Exploring a minibinder's interface with TsaE

The starting design is a helical minibinder of 83 residues, set against the tRNA threonylcarbamoyladenosine biosynthesis protein TsaE from Hyphomonadaceae. All structures and effects on binding described here come from computer prediction, and none has been measured.

Target sequence: MISEPLTDLSTTRLFAQRLARLVQPGDFIALRGGLGAGKTTFARFLISALMGEETVVPSPTYTIVQTYNAGDLEIFHFDLYRIETPDELEELGWDDTYNGLSLVEWPQHADDRLPRNRLDIEFSTSTESRTATLVGHGEYWQSRINEL

Starting binder: RRRLRKRLAYLLRIASPDFNARAFDAIMDEIDPEMDEAEMRRFASRVSVELALLLEAAGGDLDLSQEERSEMLSRIFRRVRSQ

Folding the sequences together gives this model.
């Protein structure tokens, strides 16, 4: 478990840039936290770091999934807030994520479909301090989280 | 290839609940042979972003007739292909 202070947008952007340098195909990142906690902002910064700063990264609130291609790396940005059953994930290309980078907001709506090897990032909603708490799941991430 | 087409069809159903599957299949049958897998992936990605922009601006409800939704999708496809 590692805690990152996210005191402002600049700090959040730098954190996203650090993570962008380390991600690899197959990485799955679950973004936890309440409405307005910074999940989408972080995801935008991470996608922009991988794609280029001019890339348009709209919210996936209504589309549920949006994809990007950074060279050979396919990036999936999911917002699962509006899905009603985990079975919908099959139609959204959930099975295709094993070869790409997945950024998943509201991951609890995936129920038991989250991969065992993943990184969980929990965003604080505290008004006095904002933090990101990182939890590695599975041996791959538990060893890798120390490189962040 | 088939999975990318299914993903795109699902996204289009989000924007158009009365989505015309036959019209979509006809369009995809014309352009699918012209694209390799990487091109198809880029096409699907760009369409997803365009739909997200439209839905975000509309607050999630496009409030369009079936004809207007069909015209909207045609415009998106045309714009994405010109890029």
């Amino acid at each position: 478990m590692i805690s990152e202070p996210l005191t402002d947008l600049s700090t959040t952007r730098l954190f996203a840039q650090r993570l962008a340098r380390l991600v690899q195909p197959g990485d799955f990142i679950a973004l936890r936290g309440g409405l307005g906690a910074g999940k989408t902002t972080f995801a935008r910064f991470l996608i922009s770091a991988l794609m280029g700063e001019e890339t348009v990264v709209p919210s996936p609130t209504y589309t549920i999934v949006q994809t990007y291609n950074a060279g050979d790396l396919e990036i999936f940005h999911f917002d699962l807030y509006r899905i009603e059953t985990p079975d919908e994930l099959e139609e959204l290309g959930w099975d295709d994520t094993y070869n790409g980078l997945s950024l998943v907001e509201w991951p609890q709506h995936a129920d038991d479909r989250l991969p065992r090897n993943r990184l969980d990032i929990e965003f604080s909603t505290s008004t006095e301090s904002r933090t990101a708490t990182l939890v590695g799941h599975g041996e791959y991430w538990q060893s890798r989280i120390n490189e962040l | 290839r088939r999975r990318l087409r299914k993903r795109l069809a699902y996204l289009l159903r989000i924007a158009s609940p009365d989505f015309n599957a036959r019209a979509f299949d006809a369009i995809m049958d014309e352009i699918d042979p012209e694209m390799d897998e990487a091109e198809m992936r880029r096409f699907a990605s760009r369409v997803s972003v365009e739909l997200a922009l439209l839905l975000e601006a509309a607050g999630g409800d496009l409030d369009l007739s079936q004809e207007e939704r069909s015209e909207m999708l045609s415009r998106i496809f045309r714009r994405v292909r010109s890029q």

The binder rests on TsaE with two helices. Helix 1 lays arginines and hydrophobic side chains against a partly acidic patch that includes target Glu91, Leu92 and Asp96. Helix 3 follows the target strand around Gln66 and Thr67, then reaches a loop bearing target Pro58 and Tyr62. Each mutant is built on, and compared with, the best design so far, called the template. Mutations always refer to the binder.

1. What does Tyr10→Met + Leu11→Phe + Ala52→Leu do? In helix 1, Tyr10 lies against target Glu91 and Leu92, and Leu11 against target Thr63. In helix 3, Ala52 touches target Pro58 and Gln66. Predicted affinity decreases sharply, and the starting design remains the template. The mutant has no reliable placement on the target, so its contacts cannot be read. Leucine may crowd a spot that alanine already fills, though either of the other mutations could be responsible.

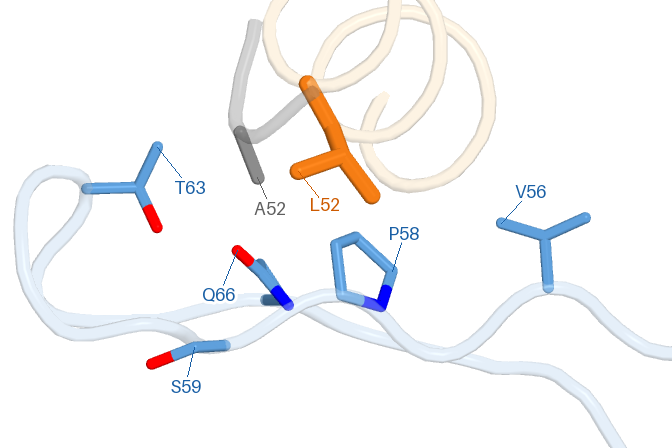
Ala52→Leu, overlaid on the template's pose near target Pro58 and Gln66, with the old side chain in gray, the new one in orange and target residues in blue. The close-ups each come from a single predicted structure, whose polar contacts are dashed; only those that persist from model to model count as bonds in the text.

2. How does Leu11→Asp + Glu56→Arg fare? Leu11 covers target Thr63, while Glu56 in helix 3 only grazes target Arg44, Pro58, Ser59 and Tyr62. The mutant is predicted to bind much more weakly, with no dependable pose, and is dropped. Both mutations have a plausible cost: aspartate brings charge into a packed position, and the new arginine would sit near the like charge of target Arg44.

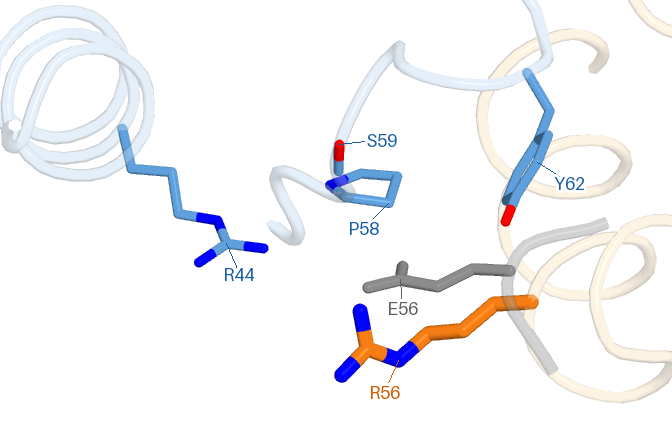
Glu56→Arg, overlaid on the template's pose beside target Arg44, Pro58, Ser59 and Tyr62.

3. What about Leu11→Lys + Arg41→Asp + Ala52→Leu? Leu11 meets target Thr63, and Ala52 meets target Pro58 and Gln66. Arg41, in helix 3, forms a salt bridge with target Glu74 and a backbone hydrogen bond to target Asn69, and packs against both. The modelled interface deteriorates severely, so the template stays. No trustworthy pose emerges, but an aspartate facing a glutamate would turn attraction into repulsion, and the bulk at position 52 is again a suspect.

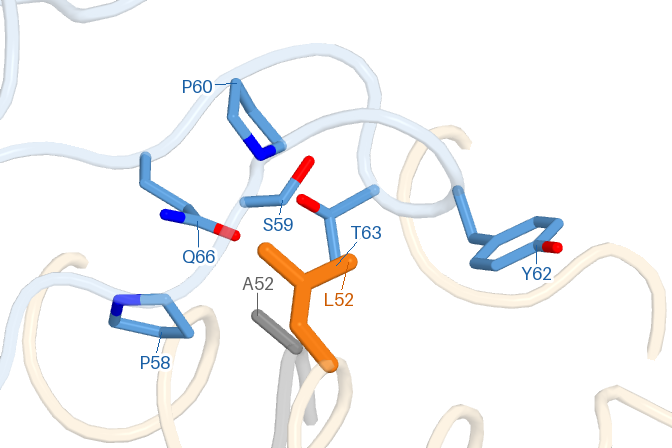
Ala52→Leu, superimposed on the template's pose among target Pro58, Ser59, Thr63 and Gln66.

4. What follows from Arg41→Gln + Leu53→Ala? Arg41 pairs with target Glu74, and Leu53, further along helix 3, packs against target Val56 and Pro58. The combination is expected to reduce affinity greatly and is set aside, its position on the target uncertain. Glutamine can hydrogen-bond but cannot form a salt bridge, and alanine offers little hydrophobic surface, so the helix may lose its grip in two places.

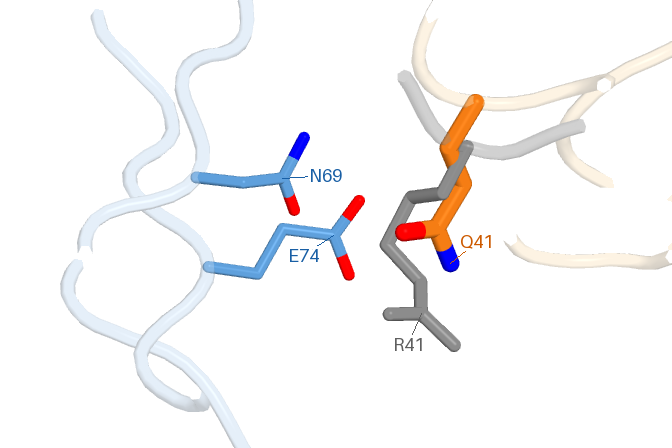
Arg41→Gln beside target Asn69 and Glu74.

5. How does the binder respond to Arg3→Met + Leu4→Asp + Ala52→Phe? Near the start of helix 1, Arg3 makes a salt bridge with target Asp96 and Leu4 brushes target Glu74. Ala52 sits against target Pro58 and Gln66. The set is computed to be highly unfavorable and is not kept. With no settled pose, the candidate causes are a lost ion pair, a new acid near target Glu74, and a ring too large for the alanine's space.

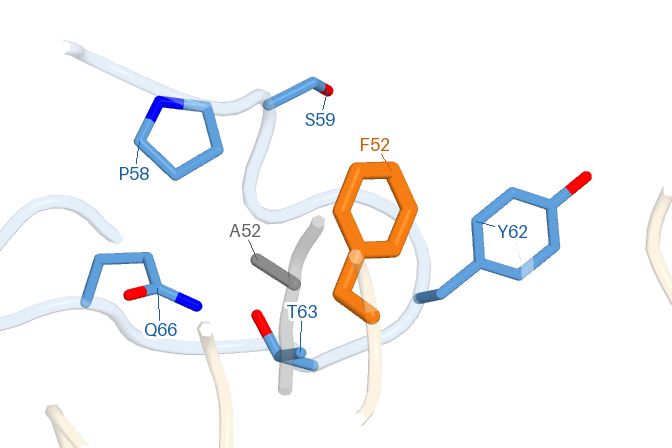
Ala52→Phe with target Pro58, Ser59, Tyr62, Thr63 and Gln66.

6. What comes of Ile14→Thr + Ser48→Ala + Leu53→Lys? Ile14, in helix 1, contacts target Thr63 and Ile64. Ser48, in helix 3, touches target Gln66 and hydrogen-bonds to the backbone of target Thr67, while Leu53 covers target Val56 and Pro58. Predicted affinity decreases steeply, leaving the template unchanged. The pose is unresolved, but the chemistry suggests a mismatch: two hydrophobic contacts become more polar, and a hydrogen-bonding hydroxyl disappears.

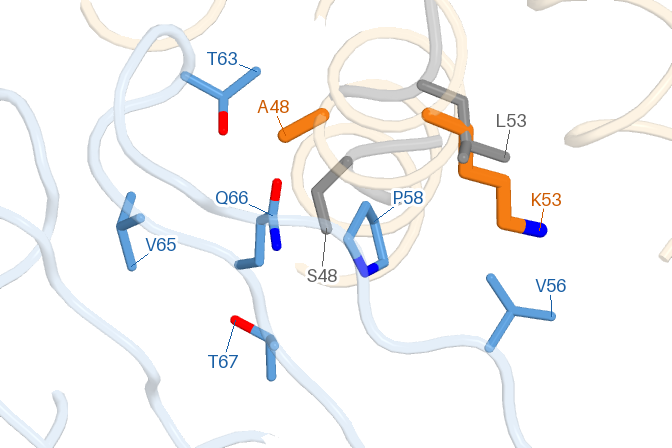
Ser48→Ala and Leu53→Lys near target Val56, Pro58, Gln66 and Thr67.

7. What is the effect of Arg42→Gln + Gly59→Val + Gly60→Val? Arg42, in helix 3, scarcely reaches target Asn69. In the loop after that helix, Gly59 makes a backbone hydrogen bond to target Tyr62, which Gly60 skims. This mutant is predicted to bind far more weakly and is discarded without a credible pose. Glycine allows backbone angles that branched valine resists, so the loop may lose the shape needed for that bond.

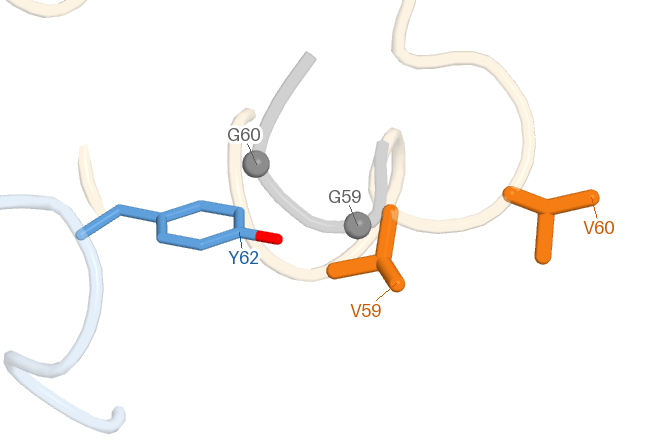
Gly59→Val and Gly60→Val next to target Tyr62.

8. Where does Ser48→Tyr + Leu55→Ser lead? Ser48 bonds to the target strand at Thr67, and Leu55, late in helix 3, leans on target Tyr62. The modelled interface deteriorates markedly, and the template stands. No placement is convincing. Tyrosine may be too large to fit between helix and strand, while serine would take hydrophobic cover away from the target's ring.

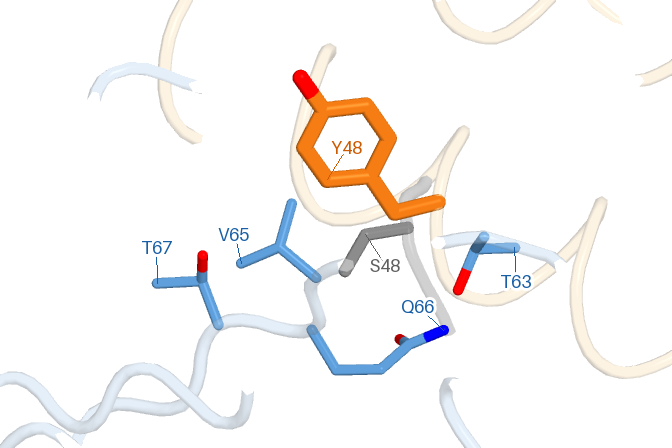
Ser48→Tyr facing target Thr63, Val65, Gln66 and Thr67.

9. How about Leu4→Ile + Arg41→Thr + Leu53→Ala? Leu4 is at the fringe of target Glu74, Arg41 forms a salt bridge with it, and Leu53 rests on target Val56 and Pro58. These mutations are expected to reduce affinity substantially and are not carried forward. The pose is again in doubt. As in mutant 4, the charge at 41 and the bulk at 53 go together, so their likely costs cannot be separated.

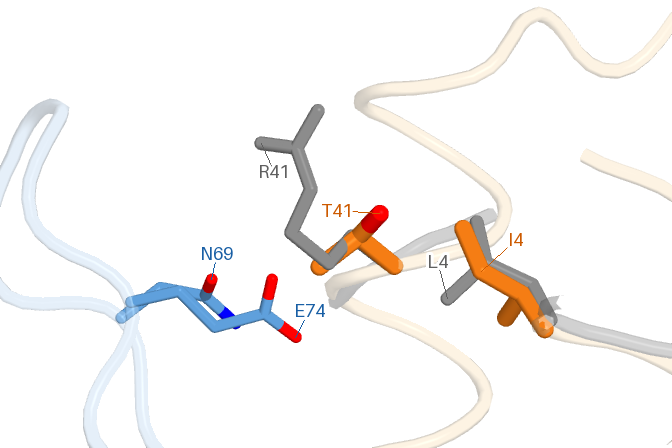
Arg41→Thr and Leu4→Ile near target Asn69 and Glu74.

10. What happens with Leu4→Tyr + Lys6→Arg? Both lie at the edge of helix 1's footprint, Leu4 just reaching target Glu74 and Lys6 just reaching target Glu91. Predicted affinity increases, and this mutant becomes the template. Tyr4 remains peripheral, but Arg6 now packs against target Glu91, perhaps because its broad, positive tip suits the acid. Elsewhere, binder Glu56 gains a salt bridge with target Arg44. Neither mutation can be credited alone.

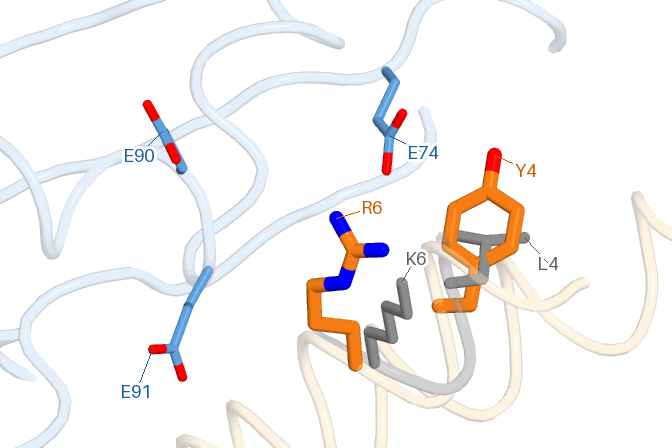
Lys6→Arg and Leu4→Tyr with target Glu74, Glu90 and Glu91.

11. What does Arg6→Met + Ala52→Ser bring? Arg6 lies along target Glu91, and Ala52 here touches target Pro58, Thr63 and Gln66. Predicted affinity is essentially unchanged, so the template is retained. Met6 still packs against target Glu91, hinting that a long side chain can serve without a charge. Ser52 keeps target Pro58 and Gln66, hydrogen-bonding to the latter and to the backbone of target Ser59. Its small size probably lets it fit, though the new bonds bring this mutant no net gain.

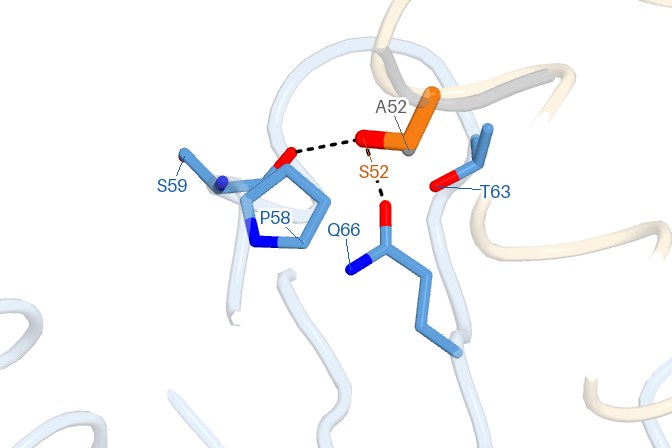
Ala52→Ser among target Pro58, Ser59, Thr63 and Gln66.

12. How does Arg1→Met + Tyr4→Phe + Ile14→Leu compare? Arg1, at the chain's tip, has no lasting target contact. Tyr4 grazes target Glu74, and Ile14 touches target Thr63 and Ile64. The mutant is predicted to bind about as tightly as the template and does not replace it. Met1 stays free and Phe4 stays marginal. Leu14 keeps only target Thr63, which binder Leu11 no longer packs against. These conservative swaps at 4 and 14 appear to be tolerated.

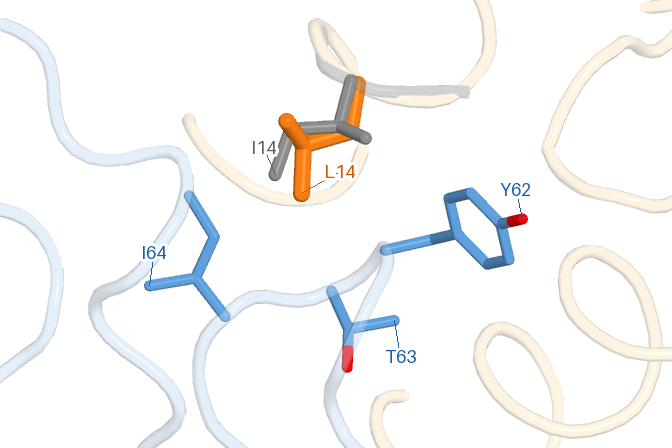
Ile14→Leu beside target Tyr62, Thr63 and Ile64.

13. What results from Tyr10→Met + Leu53→Ser + Glu56→Arg? Tyr10 now packs against target Ile64, Glu91 and Leu92 and hydrogen-bonds to target Glu88. Leu53 covers target Val56 and Pro58, and Glu56 pairs with target Arg44. The combination is computed to be strongly unfavorable and is left behind. Although no pose can be trusted, each change plausibly removes something useful: a ring and its hydroxyl, a hydrophobic contact, and a complementary charge.

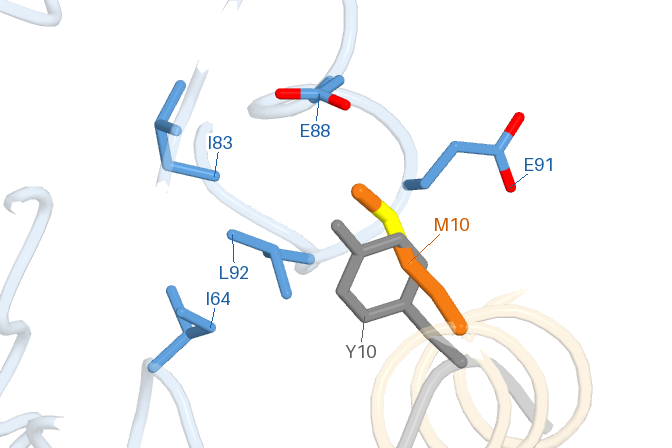
Tyr10→Met with target Ile64, Glu88, Glu91 and Leu92.

14. And what of Leu11→Gln + Leu12→Phe + Ile14→Leu, all in helix 1? Leu11 touches target Thr63, Ile14 touches target Thr63 and Ile64, and Leu12 has no persistent target contact. The modelled interface improves, making this the new template. Gln11 hydrogen-bonds to the backbone of target Thr63 and Val65, Leu14 packs against target Ile64, and Phe12 stays off the interface. Neighbors shift too. Binder Arg6 trades packing for a salt bridge with target Glu91, Tyr10 packs against target Glu88, and Ser48 makes a backbone hydrogen bond to target Gln66, while Arg7 lets go of target Glu74 and Phe76. Glutamine is a plausible contributor, though never tested alone: its neutral amide both donates and accepts hydrogen bonds, unlike the phenylalanine, aspartate and lysine tried here earlier.

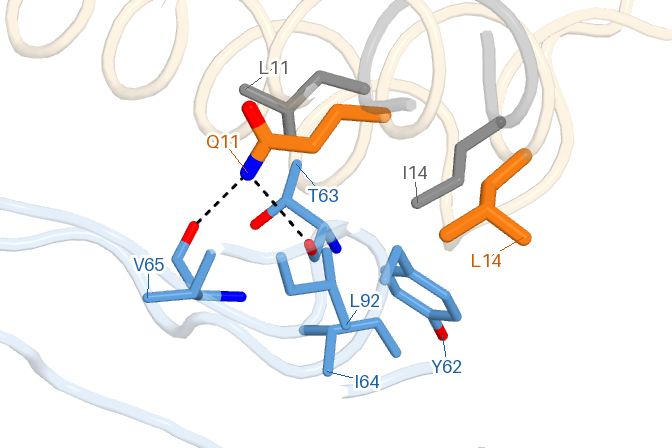
Leu11→Gln and Ile14→Leu near target Thr63, Ile64 and Val65.

15. What does Arg7→Lys + Ser48→Thr + Ala52→Tyr do to this template? Arg7, in helix 1, packs against target Val65 and Leu92 and hydrogen-bonds to target Thr67. Ser48 has its backbone bond to target Gln66, and Ala52 sits on target Pro58. Predicted affinity decreases drastically, and the template holds. The mutant finds no reliable pose. Tyrosine fits the pattern of excess bulk at 52, but lysine's smaller head group or threonine's extra methyl could also matter.

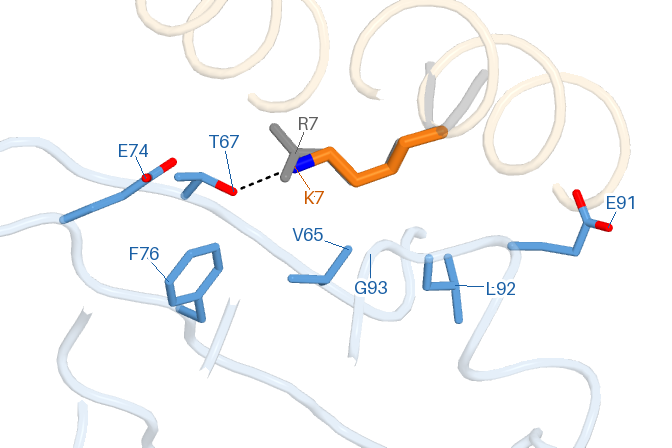
Arg7→Lys amid target Val65, Thr67, Glu74 and Leu92.

16. What is the outcome of Pro33→Ala + Gln66→Pro + Phe77→Leu? Binder Pro33 lies in helix 2, and binder Gln66 and Phe77 in helix 4. None touches the target consistently. The trio is expected to enhance affinity and is adopted. The new residues also stay clear of the target, and binder Val49 loses its packing against target Tyr68. The contacts do not explain the gain, which might come from a change in the binder's own fold.

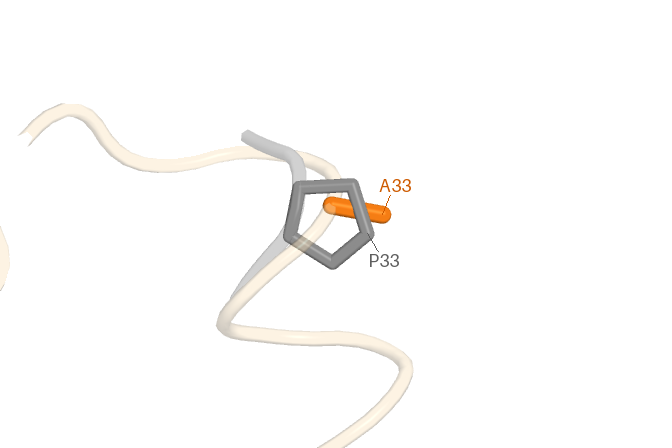
Pro33→Ala, with no target residue close enough to be drawn.

Mutant 16 is the best design overall, with a confidently modelled interface and a predicted affinity far above the start. It carries Leu4→Tyr + Lys6→Arg + Leu11→Gln + Leu12→Phe + Ile14→Leu + Pro33→Ala + Gln66→Pro + Phe77→Leu.

Final binder: RRRYRRRLAYQFRLASPDFNARAFDAIMDEIDAEMDEAEMRRFASRVSVELALLLEAAGGDLDLSPEERSEMLSRILRRVRSQ

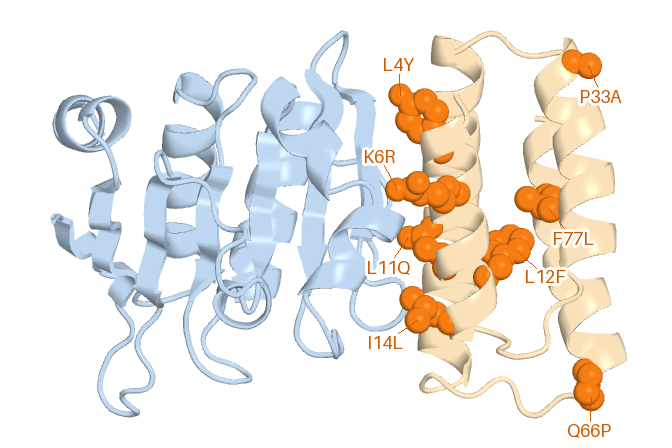
The whole final complex, with the target in pale blue, the binder in pale orange and side chains that differ from the start as orange spheres.

What does TsaE want from a binder? Every mutant combines changes, so preferences at single positions are inferences. On helix 1, the predictions favor arginines at 3 and 6 facing target Asp96 and Glu91, although methionine appears tolerable at 6. They also favor Arg7 against target Val65, Thr67 and Leu92, Tyr10 against target Glu88, Glu91 and Leu92, a neutral amide at 11 for the target backbone, and leucine or isoleucine at 14.

On helix 3, they favor Arg41 near target Asn69 and Glu74, serines at 45 and 48 along the target strand, and alanine or serine at 52. Hydrophobic Val49, Leu51, Leu53 and Leu55 cover the target loop from Val56 to Thr63, Glu56 pairs with target Arg44, and the backbone of Gly59 bonds to target Tyr62.

The changes to avoid are those seen only in mutants predicted to bind much more weakly: bulk at 52, a small or charged residue at 53, a charge or ring at 11, methionine at 10, arginine at 56, valines at 59 and 60, and replacements for Arg41 or Ser48.